# Designing a minibinder for ribosomal protein L7Ae

The target is ribosomal protein L7Ae from Shuttleworthia.

Target sequence: MNRVLQFLGLCARGRHVQSGAFSVEKNVKRHRAALVVVAEDASENTKKDFRDMCSYYHTDLRIYGSKISIGHAIGQKMRAVVCVTDRKMAEALCQKIDAESTTE

Starting binder: SNKEILSYIQDVLYDIVQADDKIDLGVKLMKKLFKKGKISEKEARKFIKKKFKKYEKKYDIGAEDEEERKKNEEKFVKEFSKDILELYKKKKQ

All structures and binding effects here are computed predictions, not laboratory measurements.

## The acidic side chains of helix 1

Problem: What does D15->E, in the binder's first helix, do to the starting design?

Solution: Predicted affinity rises. Aspartate lies against target G20, hydrogen-bonds to the A21 backbone and forms a salt bridge with R79. Glutamate gives up that bridge but adds packing against target F22 and backbone bonds to F22 and S23, probably because its extra methylene extends its reach. Binder E74 also meets target K77. This variant becomes the template for further changes.

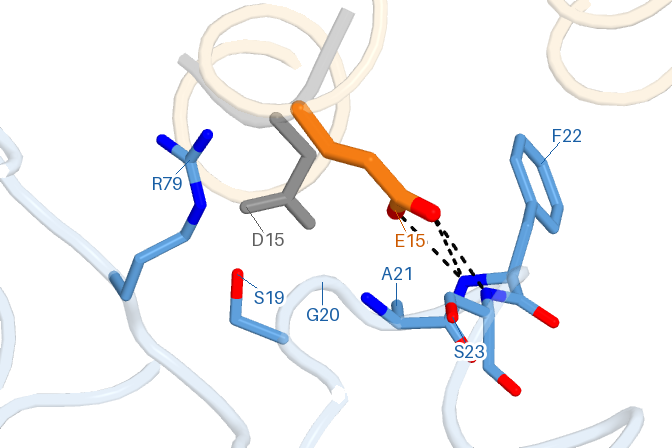
D15->E near target G20 to S23 and R79, with the old side chain gray, the new one orange and target residues blue. In every panel, a dashed line is a polar contact in that particular model; the discussion ignores those that don't recur across predictions.

Problem: How do E4->D and S7->N fare together in helix 1?

Solution: Predicted binding is stronger. D4 retains the backbone bonds to target E44 and N45. Where S7 only grazed the target, N7 rests against S43 and hydrogen-bonds to K67 and the D41 backbone. Neither change is tested alone, and both enter the template.

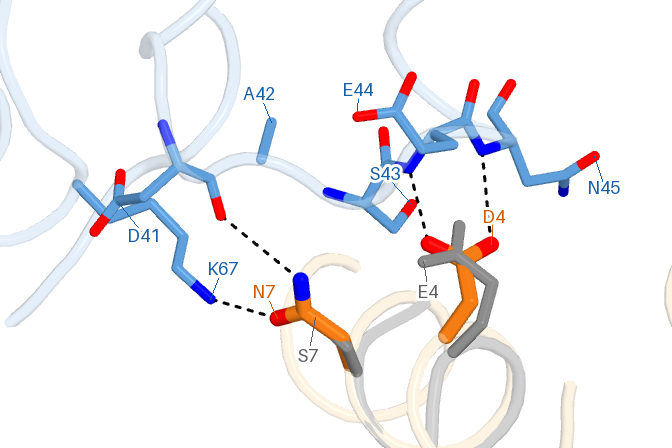
E4->D and S7->N beside target D41 to N45 and K67.

Problem: What follows from D11->E in the same helix?

Solution: Predicted affinity rises sharply. Both acids hydrogen-bond to target S43 and T46, pair with K67 and touch A80. Glutamate also nestles against A42, S43, K67 and M78. That fuller fit seems to outweigh the loss of binder N7's new contacts, and E11 joins the template.

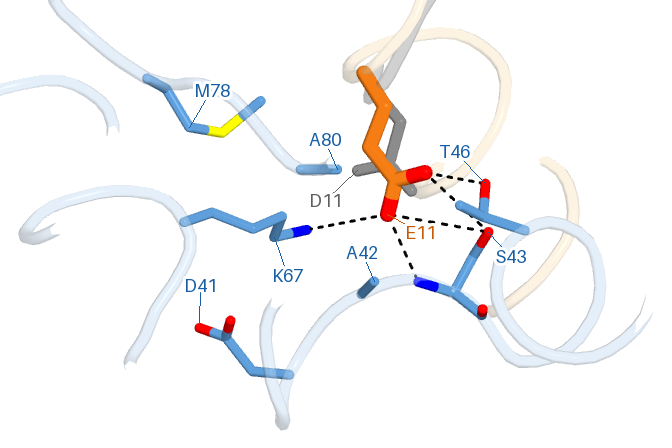
D11->E among target S43, T46, K67, M78 and A80.

## Helix 4 and the helix 1 carboxylates

Problem: Does E74->D in helix 4 make a difference?

Solution: The predicted effect is neutral, so the template keeps E74. Either acid touches target K77 and forms a salt bridge with it, perhaps because the flexible lysine accommodates both lengths.

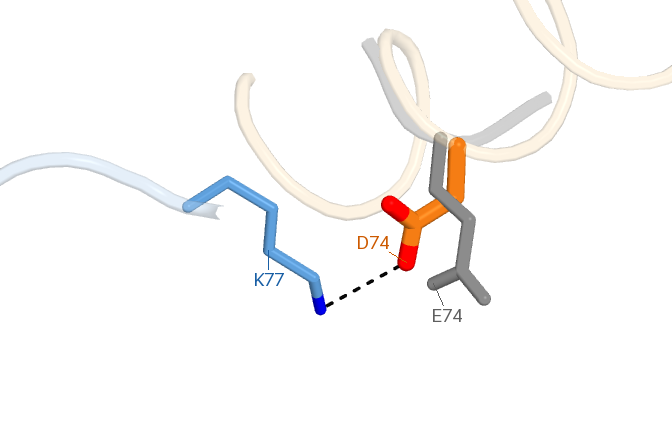
E74->D next to target K77.

Problem: Back on helix 1, what comes of E15->I?

Solution: Predicted binding is far weaker, and the binder cannot be placed reliably. Isoleucine's branched hydrocarbon cannot reproduce glutamate's hydrogen bonds to the target backbone at A21, F22 and S23, a likely cause. E15 stays.

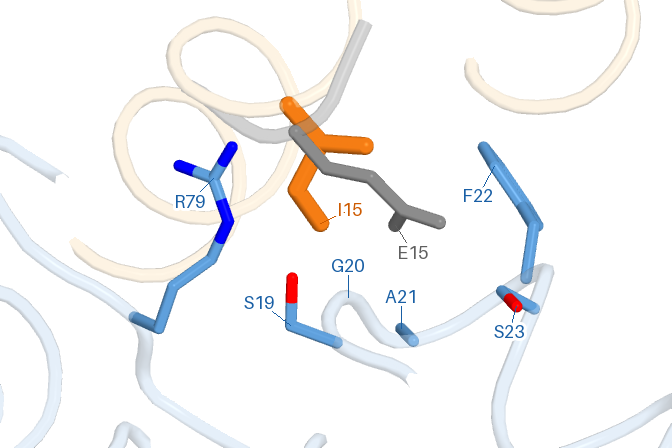
E15->I beside target A21, F22 and S23.

Problem: What happens when E11->Q turns an acid into an amide?

Solution: Predicted affinity falls steeply, leaving no trustworthy binding geometry. Glutamine is about glutamate's size but uncharged, which suggests that the charge facing target K67 matters. E11 stays.

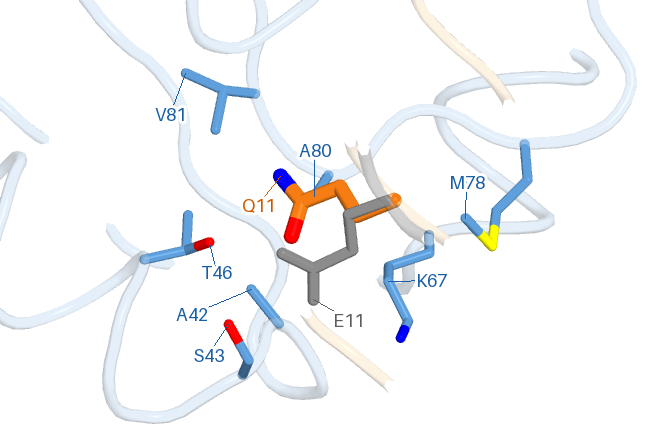
E11->Q overlaid on the template's pose, near target S43, T46 and K67.

Problem: How does helix 1 respond to D4->N with E11->T?

Solution: The predicted effect is strongly negative, with the binder's placement uncertain. The acids facing target E44, N45 and K67 become neutral. Given the glutamine result, losing E11 could suffice, but this variant cannot separate the changes. Neither is kept.

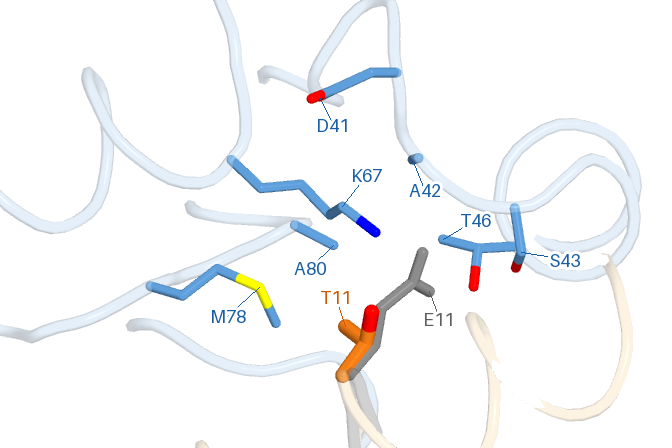
E11->T overlaid on the template's pose, near target S43, T46 and K67.

## Helix 2 and target F22

Problem: What does an aromatic ring, L29->F, do in helix 2?

Solution: Predicted affinity holds about level. Both residues lean on target F22. Binder I16 gains contact with that ring too, while D4 loses its bond to target N45 and K32 its bridge to target E25. These shifts may cancel, and L29 remains.

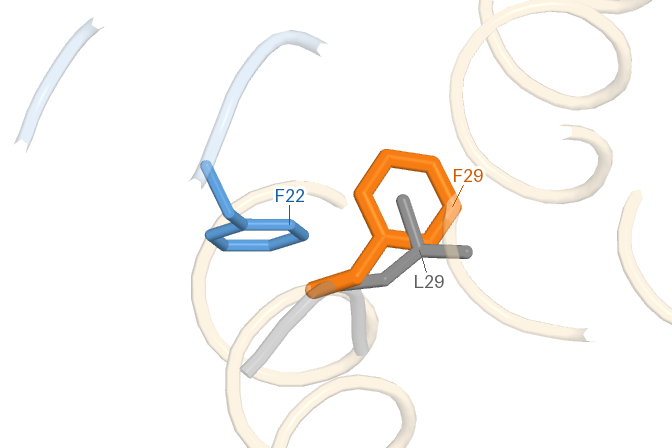
L29->F beside target F22.

Problem: And the neighbouring change, K28->R?

Solution: Predicted binding is essentially unchanged. Arginine preserves lysine's contact with target F22 and adds a salt bridge to E25. The contacts do not explain why this brings no gain. The template retains K28.

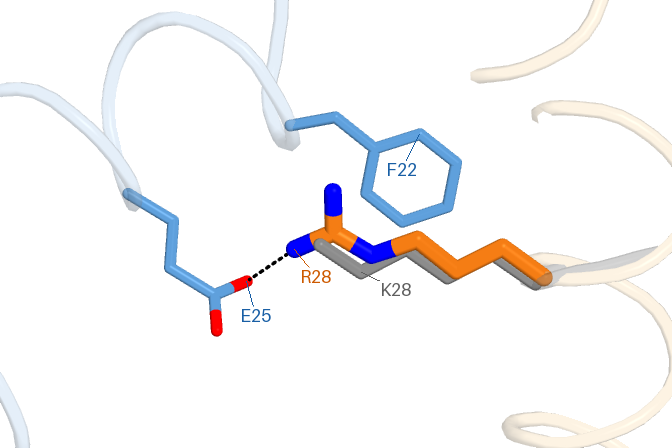
K28->R with target F22 and E25.

## Around target K67 and the K77 loop

Problem: Where does K3->E with E11->D, both in helix 1, lead?

Solution: The pair is predicted to destabilize the complex greatly and is dropped. Position 3 has no lasting target contact either way. D11 loses most of glutamate's packing, although binder N7 recovers its earlier contacts. Since this reverses the large gain from D11->E alone, the shorter acid is the likely cause.

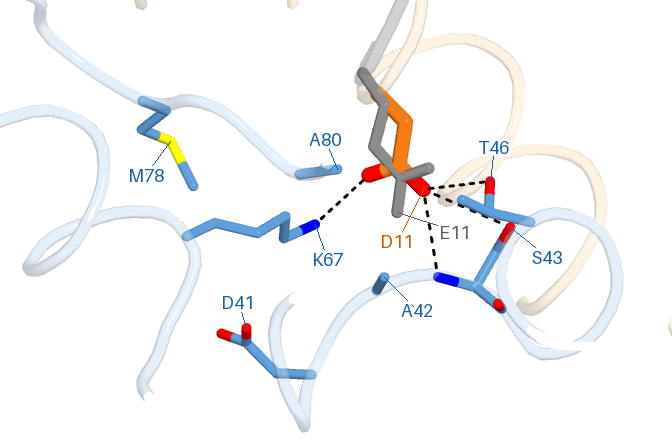
E11->D among target A42, S43, T46, K67 and M78.

Problem: What about Y14->F in helix 1 with E74->K in helix 4?

Solution: Predicted affinity falls. F14 still touches target M78 but loses tyrosine's contact with K77 and its backbone bond to R79. K74 forfeits the bridge to target K77, and binder E11 and E15 shed contacts too. Either change could be responsible, and neither is adopted.

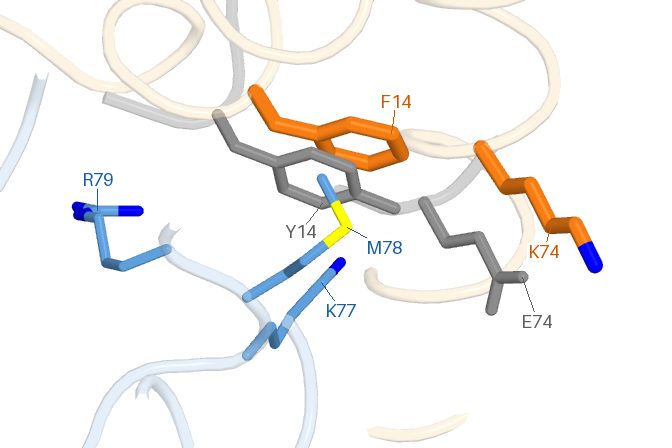
Y14->F and E74->K near target K77, M78 and R79.

Problem: How do two aromatics, N7->W and E74->F, affect those helices?

Solution: Predicted binding is weaker, so the template stands. Tryptophan, like asparagine, merely brushes target S43 and K67. F74 cannot form the salt bridge to target K77, and binder K70 loses touch with that lysine. The missing charge pair is a plausible cause, though not an isolated one.

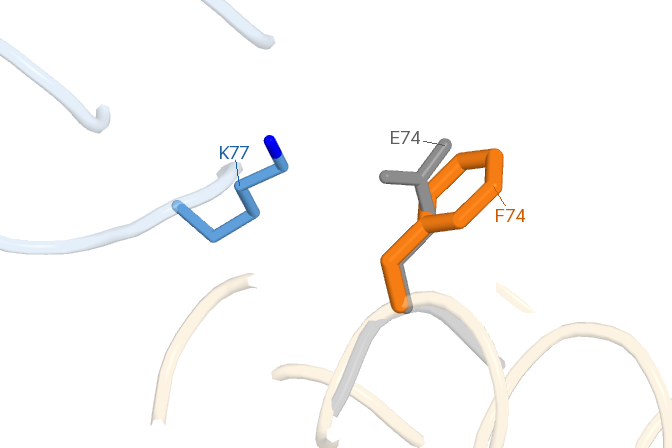
E74->F next to target K77.

Problem: What does Y14->D do by itself?

Solution: The predicted effect is large and negative. Tyrosine lies against target K77 and M78, whereas aspartate only skims R79. Binder E11 loses target M78 and E15 loses target F22, despite some new contacts from N7 and E15. The ring probably helps seat helix 1, and Y14 stays.

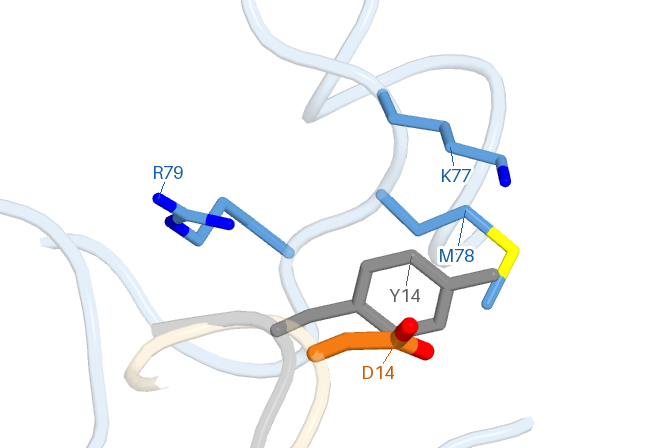
Y14->D beside target K77, M78 and R79.

## The edges and centre of the interface

Problem: Near the start of helix 1, what results from D4->V with Y8->A?

Solution: Predicted affinity falls a long way, and no dependable arrangement emerges. Valine cannot supply aspartate's hydrogen bonds to the target backbone at E44 and N45, and alanine lacks the ring that rested on N45. Either loss may matter, and both changes are discarded.

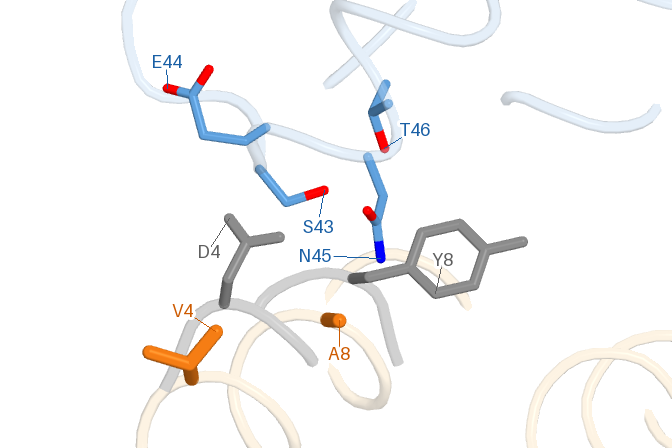
D4->V and Y8->A near target S43 to T46.

Problem: What is the effect of K32->D in helix 2 with K70->R in helix 4?

Solution: Together they are predicted to destabilize the complex. D32 loses lysine's bridges to target E25 and D49, while R70 trades contact with target Q76 and K77 for a backbone bond to G75. Binder E11 and E74 also lose some packing. Charge reversal may contribute, but its share is unknown. Neither change is kept.

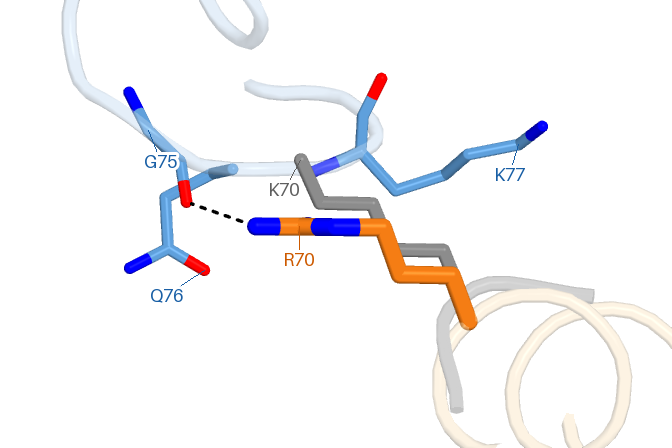
K70->R beside target G75, Q76 and K77.

Problem: How does E11->F play out in the middle of helix 1?

Solution: Predicted binding is much weaker, with no credible placement for the binder. Phenylalanine presumably fails because its bulky, nonpolar ring cannot replace the hydrogen bonds to target S43 and T46 or the bridge to K67. E11 remains.

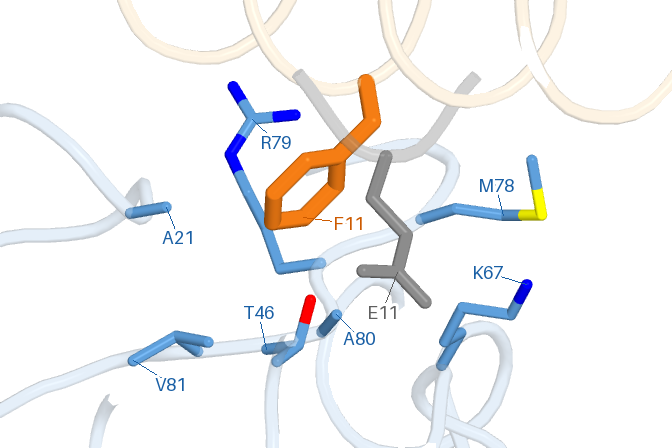
E11->F among target T46, K67, M78 and A80.

## What the target wants

The best design combines E4->D, S7->N, D11->E and D15->E, and its predicted binding is far stronger than the starting binder's.

Final binder: SNKDILNYIQEVLYEIVQADDKIDLGVKLMKKLFKKGKISEKEARKFIKKKFKKYEKKYDIGAEDEEERKKNEEKFVKEFSKDILELYKKKKQ

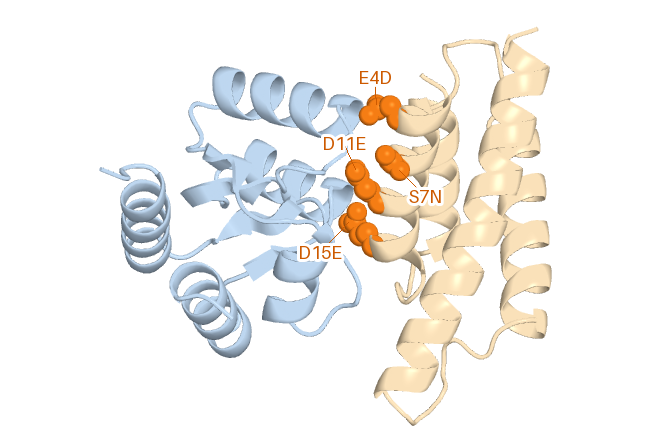
The final complex, with the target pale blue, the binder pale orange and side chains that differ from the start as orange spheres.

The predictions favor an interface carried by binder positions 11, 14 and 15. Position 11 needs both glutamate's charge and its length to engage target S43, T46 and K67. Position 15 prefers glutamate for reaching the target backbone from A21 to S23. Position 14 suits tyrosine, laid against target K77 and M78.

Around these, the favored binder keeps D4 and Y8 near target N45, and V12, L25, K28 and L29 around target F22. Binder K32 faces target E25 and D49, and an acid at 74 faces target K77. Support for these is less direct, coming mostly from contacts and paired changes. Arginine at 28, phenylalanine at 29 and aspartate at 74 are tolerated without predicted gain.

The predictions argue against a shorter or uncharged residue at 11, a small acid at 14 and a branched hydrophobe at 15. More tentatively, they also discourage removing the charges at 4, 32 and 74.